# Designing a minibinder against endonuclease YncB

The target is endonuclease YncB, a thermonuclease-family protein from Gammaproteobacteria.

Target sequence: MSIYDGDTMTVFCDGREEKIRLYCIDAPEMGQQLWGRRSRDHLRRITPSQVEVRAIERDRYGRLVGEVLAGGRSLNLAMVAAGETAVYDRYCDERRYSVAERRARQLGQGVWGQPGLQQRPWEWR

Starting binder: MEELIKKIKSRLKRYEGLVLNGDVTFEQVENDLQNLVIDNSPDPEGIKVEKKLFKEFKEYIKSQ

Predicted starting complex, target first:
């Protein structure tokens, strides 16, 4: 298992590597230096050695777009709740995600503690 | 397509120092580029362009 940033990991499933793009969320990219690193480190901290993946679709690169679960808990949602990723509205309209983001914003957690493009990674791209 | 190429090259230029310093890996750069292409190009040719430019970037970094 490899975690590259706050929204991308590779897992082994049935002896095959699967690259997972975490559904509904967008993390600061590693080119955004400290913010990308903080988001990645948080995902690494909360991710156990074994996870379940709820597959949504495959994108044009063949990445599995999905929700990663640990003990029945969504790691995608946990990243939003911690303020280490933003909800990507272009690809997501789920209320549980927008509610969690609103709370993280109100508490000034993670990326919401300072103004900047880390709050909107798609604009940095 | 020219806009996509400009975006990719600009992004790769930002990564040069980070990769050379060991702060960012090639895989992390690739993941950023894949997100950039998905967001900015519905055209299948965007993937081909990205792969070509990323390969050239890797060759450039390894030559340093």
């Amino acid at each position: 298992m490899s975690i590259y940033d706050g929204d991308t990991m590779t897992v082994f499933c049935d002896g095959r590597e699967e690259k997972i793009r975490l559904y509904c969320i967008d993390a600061p990219e590693m080119g955004q230096q400290l913010w990308g690193r903080r988001s990645r480190d948080h995902l690494r901290r909360i991710t156990p050695s074994q996870v379940e993946v709820r597959a949504i679709e495959r994108d044009r690169y063949g990445r599995l777009v999905g929700e990663v679960l640990a003990g029945g808990r969504s790691l995608n949602l946990a990243m939003v709740a911690a303020g280490e990723t933003a909800v990507y509205d272009r690809y997501c309209d789920e209320r549980r995600y927008s509610v969690a983001e609103r709370r993280a914003r109100q508490l000034g957690q993670g990326v919401w503690g300072q103004p900047g493009l880390q709050q909107r990674p798609w604009e940095w791209r | 397509m020219e806009e996509l190429i400009k975006k990719i090259k600009s992004r790769l230029k930002r990564y040069e120092g980070l990769v050379l310093n060991g702060d960012v890996t090639f895989e992390q750069v690739e993941n950023d580029l894949q997100n950039l292409v998905i967001d900015n190009s519905p055209d299948p040719e965007g993937i081909k362009v990205e792969k070509k430019l990323f390969k050239e970037f890797k060759e450039y970094i390894k030559s340093q």

Every structure and verdict here is a computer model's reading of the interface, not a laboratory measurement.

## Around the target's C-terminus

Binder N40, in helix 2, only grazes target R125. What does N40V do?

Prediction: The candidate scores below the starting design. Valine finds no steady partner, and binder L18 and N35 lose their links to target Q33 and E29. The contacts do not explain these distant losses.

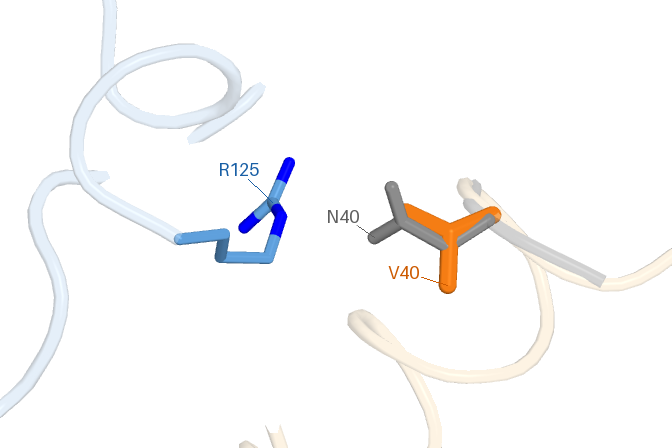
N40V beside target R125, with the old side chain gray, the new one orange and target residues blue. These views use one predicted model apiece and draw its polar contacts as dashes; some don't hold up in repeat predictions, and the text doesn't count them.

Binder R11 lies against target W124 and R125, Q28 against Y4 and M30, and E50 against Y61, each also making a hydrogen bond. How do R11F, Q28M and E50I fare together?

Prediction: They are highly damaging, and the model cannot place the binder reliably. Trading polar side chains for hydrophobic ones may cost too many hydrogen bonds, though no single mutation can be blamed.

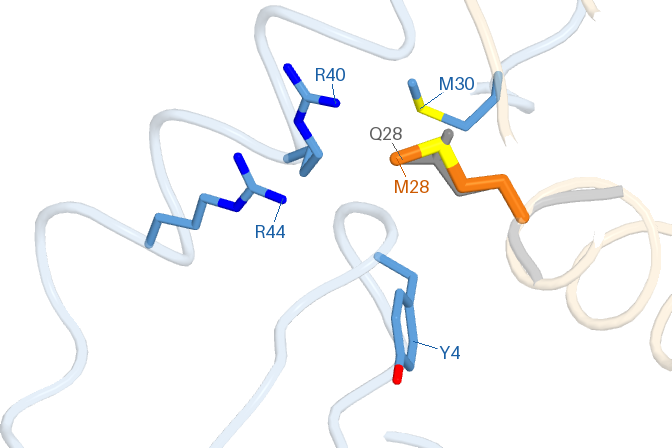
Q28M with target Y4, M30, R40 and R44.

What about R11M alone, replacing the helix 1 arginine that hydrogen-bonds to the backbone of target W124?

Prediction: Predicted affinity rises, and this candidate becomes the working design. M11 rests against target R125, while binder R14 takes over the bond to W124. Methionine probably helps by keeping a long, flexible side chain without a positive charge next to R125.

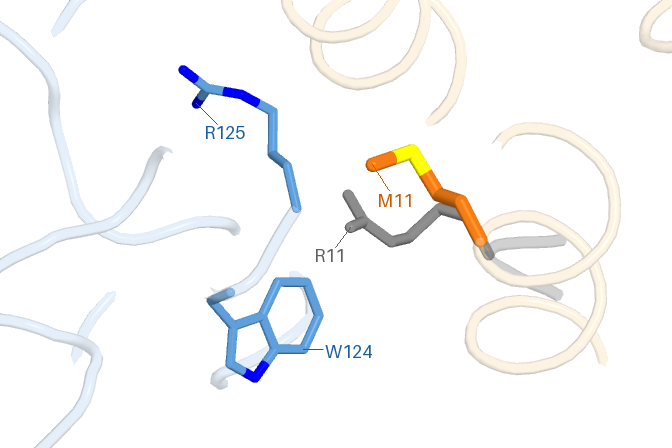
R11M with target W124 and R125.

## Helix 2 and the loops on either side

Binder I38 sits against target D59, R60 and Y61, with a backbone hydrogen bond to R60. Does I38L matter?

Prediction: It is tolerated, scoring about level with the working design, which keeps isoleucine. Leucine touches the same residues without the backbone bond, so a similar hydrophobic volume seems to suffice.

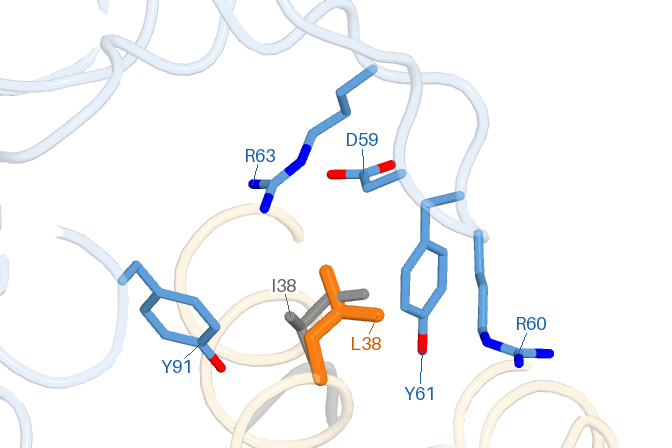
I38L with target D59, R60 and Y61.

Binder N35 hydrogen-bonds to target R21 and R63 and touches R125. In the following loop, S41 bonds to target R60 through its backbone, and P42 brushes it. What comes of N35D, S41T and P42D?

Prediction: The candidate is superior by the score and becomes the working design. D35 forms salt bridges with target R21, R63 and R125, D42 forms one with R60, and T41 keeps the backbone bond. Pairing acids with these arginines likely outweighs D35's closeness to target D7 and D26, although the mutations share the credit.

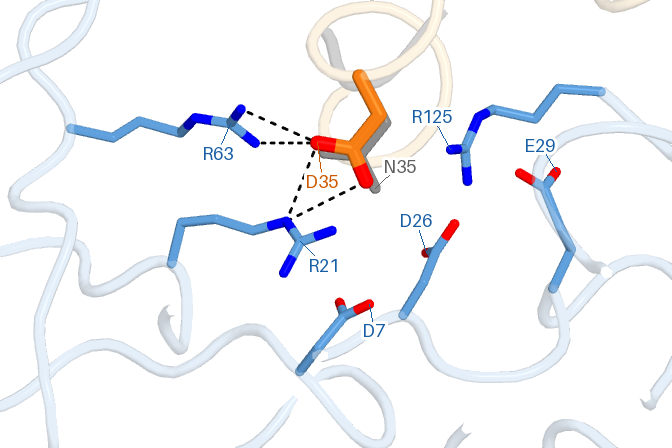
N35D among target D7, R21, D26, R63 and R125.

Along helix 2, binder E27 touches target Y4, Q34 meets K19, Y61 and R63, and D35 pairs with the arginine cluster. How does the design respond to E27L, Q34N and D35Y?

Prediction: It scores far below the working design, with no dependable binding arrangement. Tyrosine cannot form aspartate's salt bridges and may crowd the site, though the other mutations could contribute.

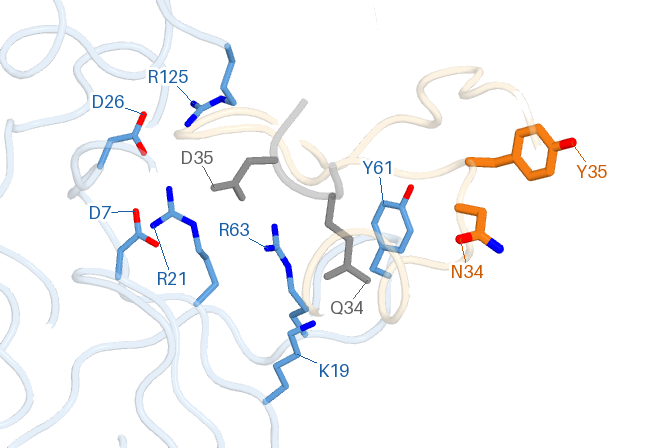
D35Y and Q34N, laid onto the earlier design's pose, near target K19, R21 and R63.

Binder S10 has no steady partner, loop residue V24 skims target M30, and D32 lies near target D5 and E29, which share its charge. What is the effect of S10E, V24L and D32Q?

Prediction: The set is advantageous, and all three mutations enter the working design. Q32 hydrogen-bonds to target D5, L24 settles against M30, and E10 stays free. Binder R14 gains a salt bridge to target E29, which binder Y15 now touches too. Less repulsion and better hydrophobic contact are plausible reasons, but neither is tested alone.

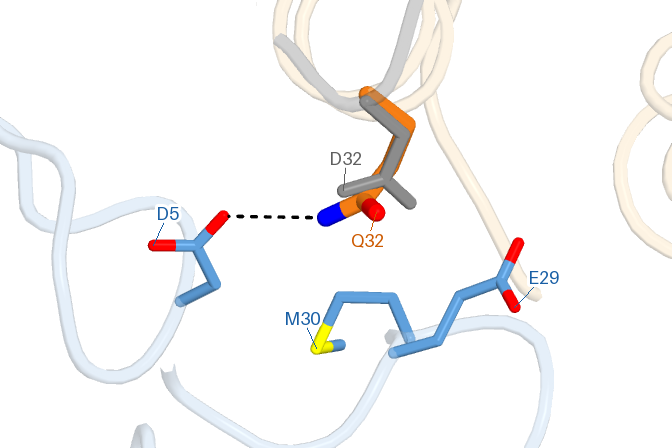
D32Q with target D5, E29 and M30.

Binder L24 contacts target M30, I38 contacts D59, R60 and Y61, and N40 is just within reach of R125. What if L24F, I38F and N40F make them all aromatic?

Prediction: Predicted affinity falls sharply. F24 adds contact with target G31, F38 exchanges Y61 for Y91, and F40 has no stable partner. Binder R14 loses its salt bridge to target E29, suggesting that the bulky rings shift the fit.

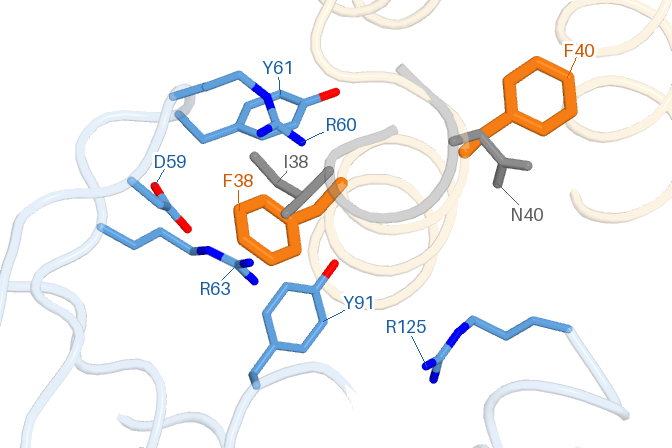
I38F and N40F with target R60, Y61, Y91 and R125.

Binder D23 brushes target Q33, Q28 hydrogen-bonds to the backbone of Y4, and I47 in helix 3 leans on R60 and Y61. Where do D23G, Q28M and I47K leave the design?

Prediction: This candidate is inferior by the score. G23 has no steady contact, and M28 loses the hydrogen bond. K47 bonds to the backbone of target R60, but binder D42 loses its salt bridge there, perhaps because the lysine competes for its charge.

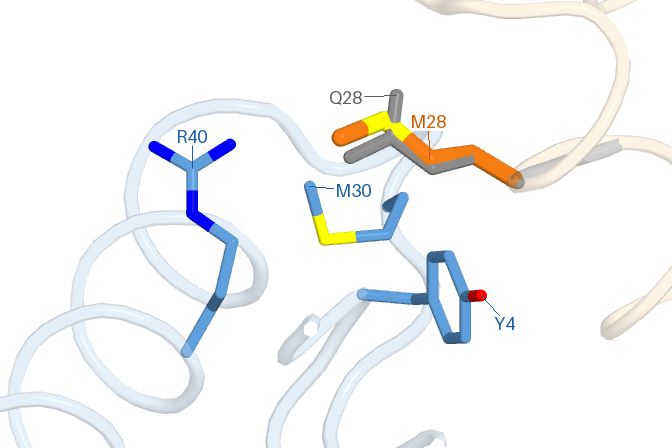
Q28M near target Y4, M30 and R40.

## The charged center and its flanks

Binder E27 hydrogen-bonds to target Y4, N31 bonds to K19 while touching T8, and D35 bridges R21 and R63. How do E27F, N31L and D35Q perform?

Prediction: They are very harmful, leaving the binder's position uncertain. Glutamine lacks the charge for salt bridges, and the other new side chains cannot hydrogen-bond, so helix 2 probably loses several anchors at once.

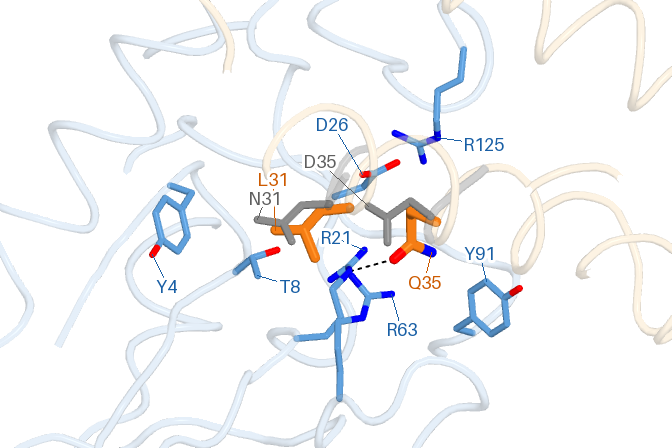
D35Q and N31L with target T8, R21 and R63.

Binder Q32 hydrogen-bonds to target D5, D42 pairs with R60, and I47 touches R60 and Y61. What follows from Q32D, D42P and I47P?

Prediction: The candidate scores far below the working design. D32 bonds to the backbone of target M30 but again faces D5 and E29, and P42 gives up the salt bridge. P47 keeps its neighbors, though proline may distort helix 3.

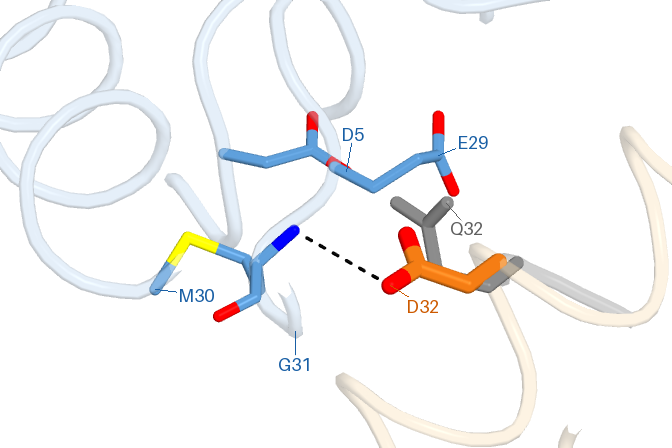
Q32D with target D5, E29, M30 and G31.

Binder N31 meets target T8 and K19, D35 pairs with R21 and R63, and D39 hydrogen-bonds to Y88 and Y91 while bridging to R125. What happens with N31F, D35R and D39W?

Prediction: The combination is severely damaging. R35 pairs with target D7 and D26 but sits close to the positive R21 and R125. F31 and W39 gain packing at the expense of their side-chain polar bonds. Extra surface apparently does not replace the charge matching of the small acids.

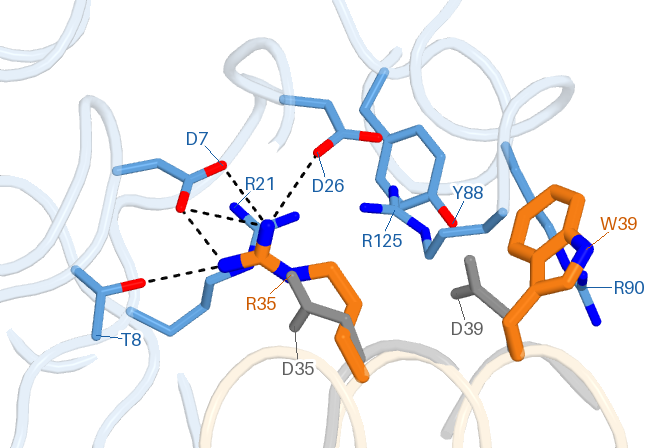
D35R and D39W with target D7, R21, D26, Y88 and R125.

Binder Y15 touches target G31 and hydrogen-bonds to E29, E27 bonds to Y4, and I47 rests on R60 and Y61. How does a candidate with Y15T, E27A and I47E compare?

Prediction: Predicted affinity falls. E47 gains a salt bridge to target R60, but T15 has no lasting contact and A27 touches Y4 without bonding. The losses from shortening these side chains seem to exceed the gain.

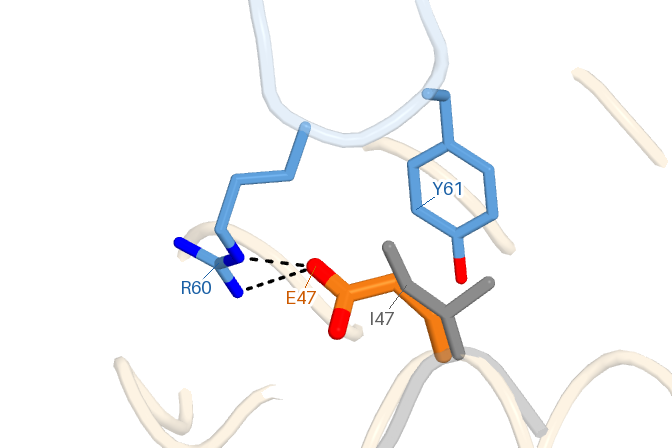
I47E with target R60 and Y61.

## Hydrophobic contacts and outer positions

Binder D23 lightly touches target Q33, L24 lies on M30, and L36 lies on R125. What do D23H, L24F and L36G bring?

Prediction: The candidate is far inferior by the score, and the model finds no trustworthy placement. Glycine removes the side chain facing target R125 and may loosen helix 2. L24F also appeared in an earlier large drop, but never alone.

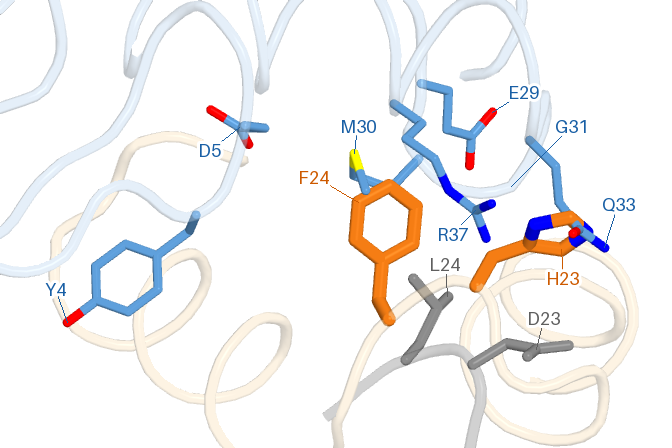
D23H and L24F, laid onto the earlier design's pose, near target M30, G31 and Q33.

Binder I38 still contacts target D59, R60 and Y61. How does I38L behave in the present working design?

Prediction: It is harmless but no gain, so isoleucine stays. Leucine keeps the same partners, this time including the backbone bond to target R60, suggesting that either side chain fits.

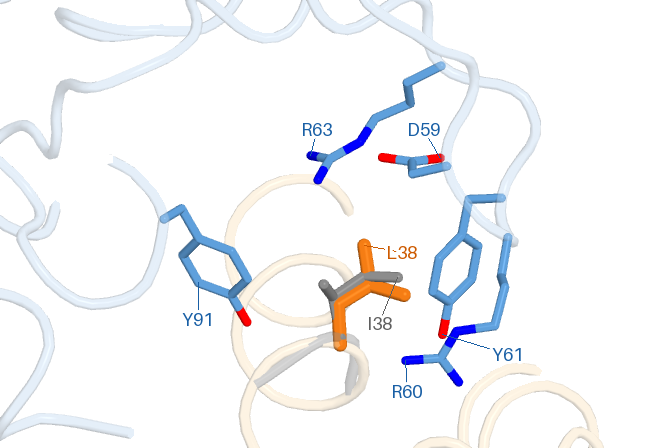
I38L against target D59, R60 and Y61.

Binder L18 touches target Q33, N31 touches T8 and bonds to K19, and V37 touches Y61. What is the result of L18Y, N31V and V37M?

Prediction: Predicted affinity falls steeply. Y18 adds target G31 and M37 keeps Y61, while V31 contacts Y4 and T8 but cannot bond to K19. That bond may matter: every candidate with a hydrophobic residue at 31 does badly, though always alongside other mutations.

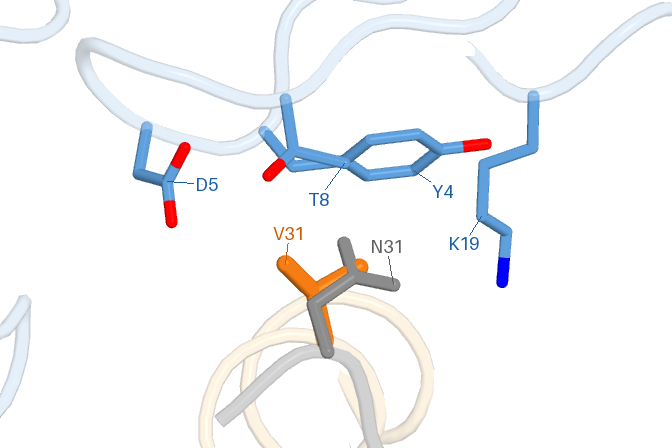
N31V with target Y4, T8 and K19.

Binder E59, in helix 3, has no steady target contact. Does reversing its charge with E59K register?

Prediction: It is tolerated, with essentially no change, and is not kept. Lysine finds no partner either, probably because this position lies away from the interface.

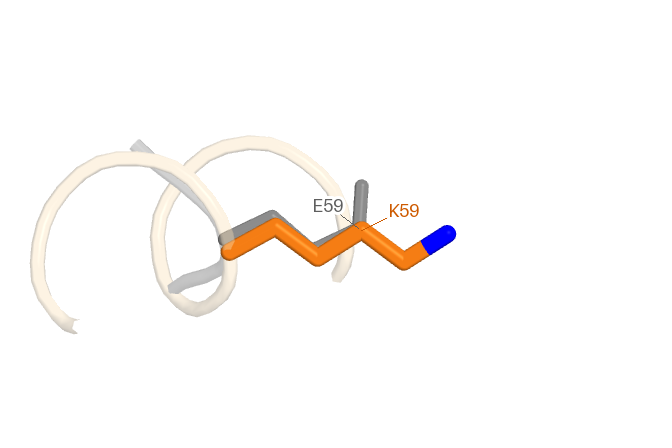
E59K, with no target residue close enough to draw.

Binder G17 has no regular partner, Q32 bonds to target D5, and Q34 lies against Y61 and R63. How do the acidic mutations G17E, Q32D and Q34E fare?

Prediction: The candidate scores below the working design. E34 gains salt bridges to target K19 and R63, and E17 stays free. D32 returns to the acidic D5 and E29, and binder R14 and Y15 lose their bonds to E29. Repulsion at 32 is the likeliest cost.

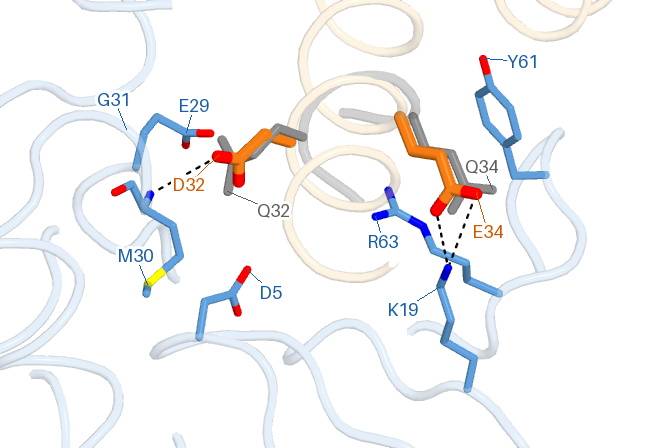
Q32D and Q34E with target D5, K19, E29 and R63.

## What the target wants from a binder

The best design carries S10E, R11M, V24L, D32Q, N35D, S41T and P42D. It scores far above the start, and its interface is predicted with confidence.

Final binder: MEELIKKIKEMLKRYEGLVLNGDLTFEQVENQLQDLVIDNTDDPEGIKVEKKLFKEFKEYIKSQ

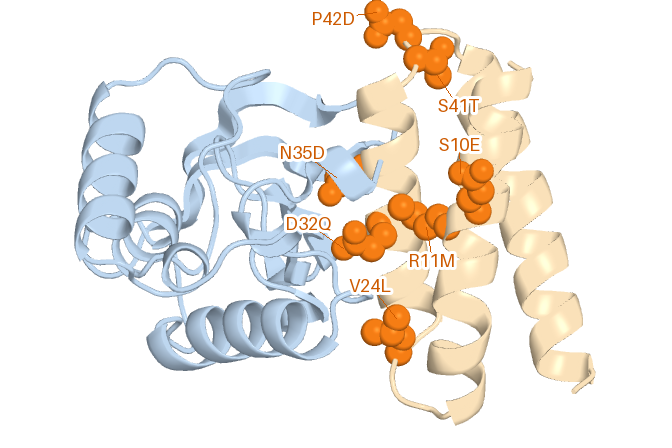
The final complex, target pale blue and binder pale orange, with side chains that differ from the start as orange spheres.

The predictions favor charges matched to their local surroundings, with helix 2 carrying most of the interface. Acids suit binder position 35, facing target R21 and R63; position 39, facing R125, Y88 and Y91; and loop position 42, facing R60. Neutral glutamine suits position 32, beside target D5 and E29, and methionine is preferred to arginine at 11.

They also favor hydrogen-bonding side chains at binder 27, 28 and 31, toward target Y4 and K19, with R14 and Y15 engaging target E29. Medium-sized hydrophobic residues fit at 24, 36, 38 and 47, against target M30, R125, R60 and Y61.

The predictions argue against an acid at 32, losing the acid at 35, replacing polar anchors with hydrophobic groups, adding bulky rings, and putting glycine or proline into the contacting helices. Most of this evidence comes from combined mutations, so the overall pattern is firmer than the case for any one position.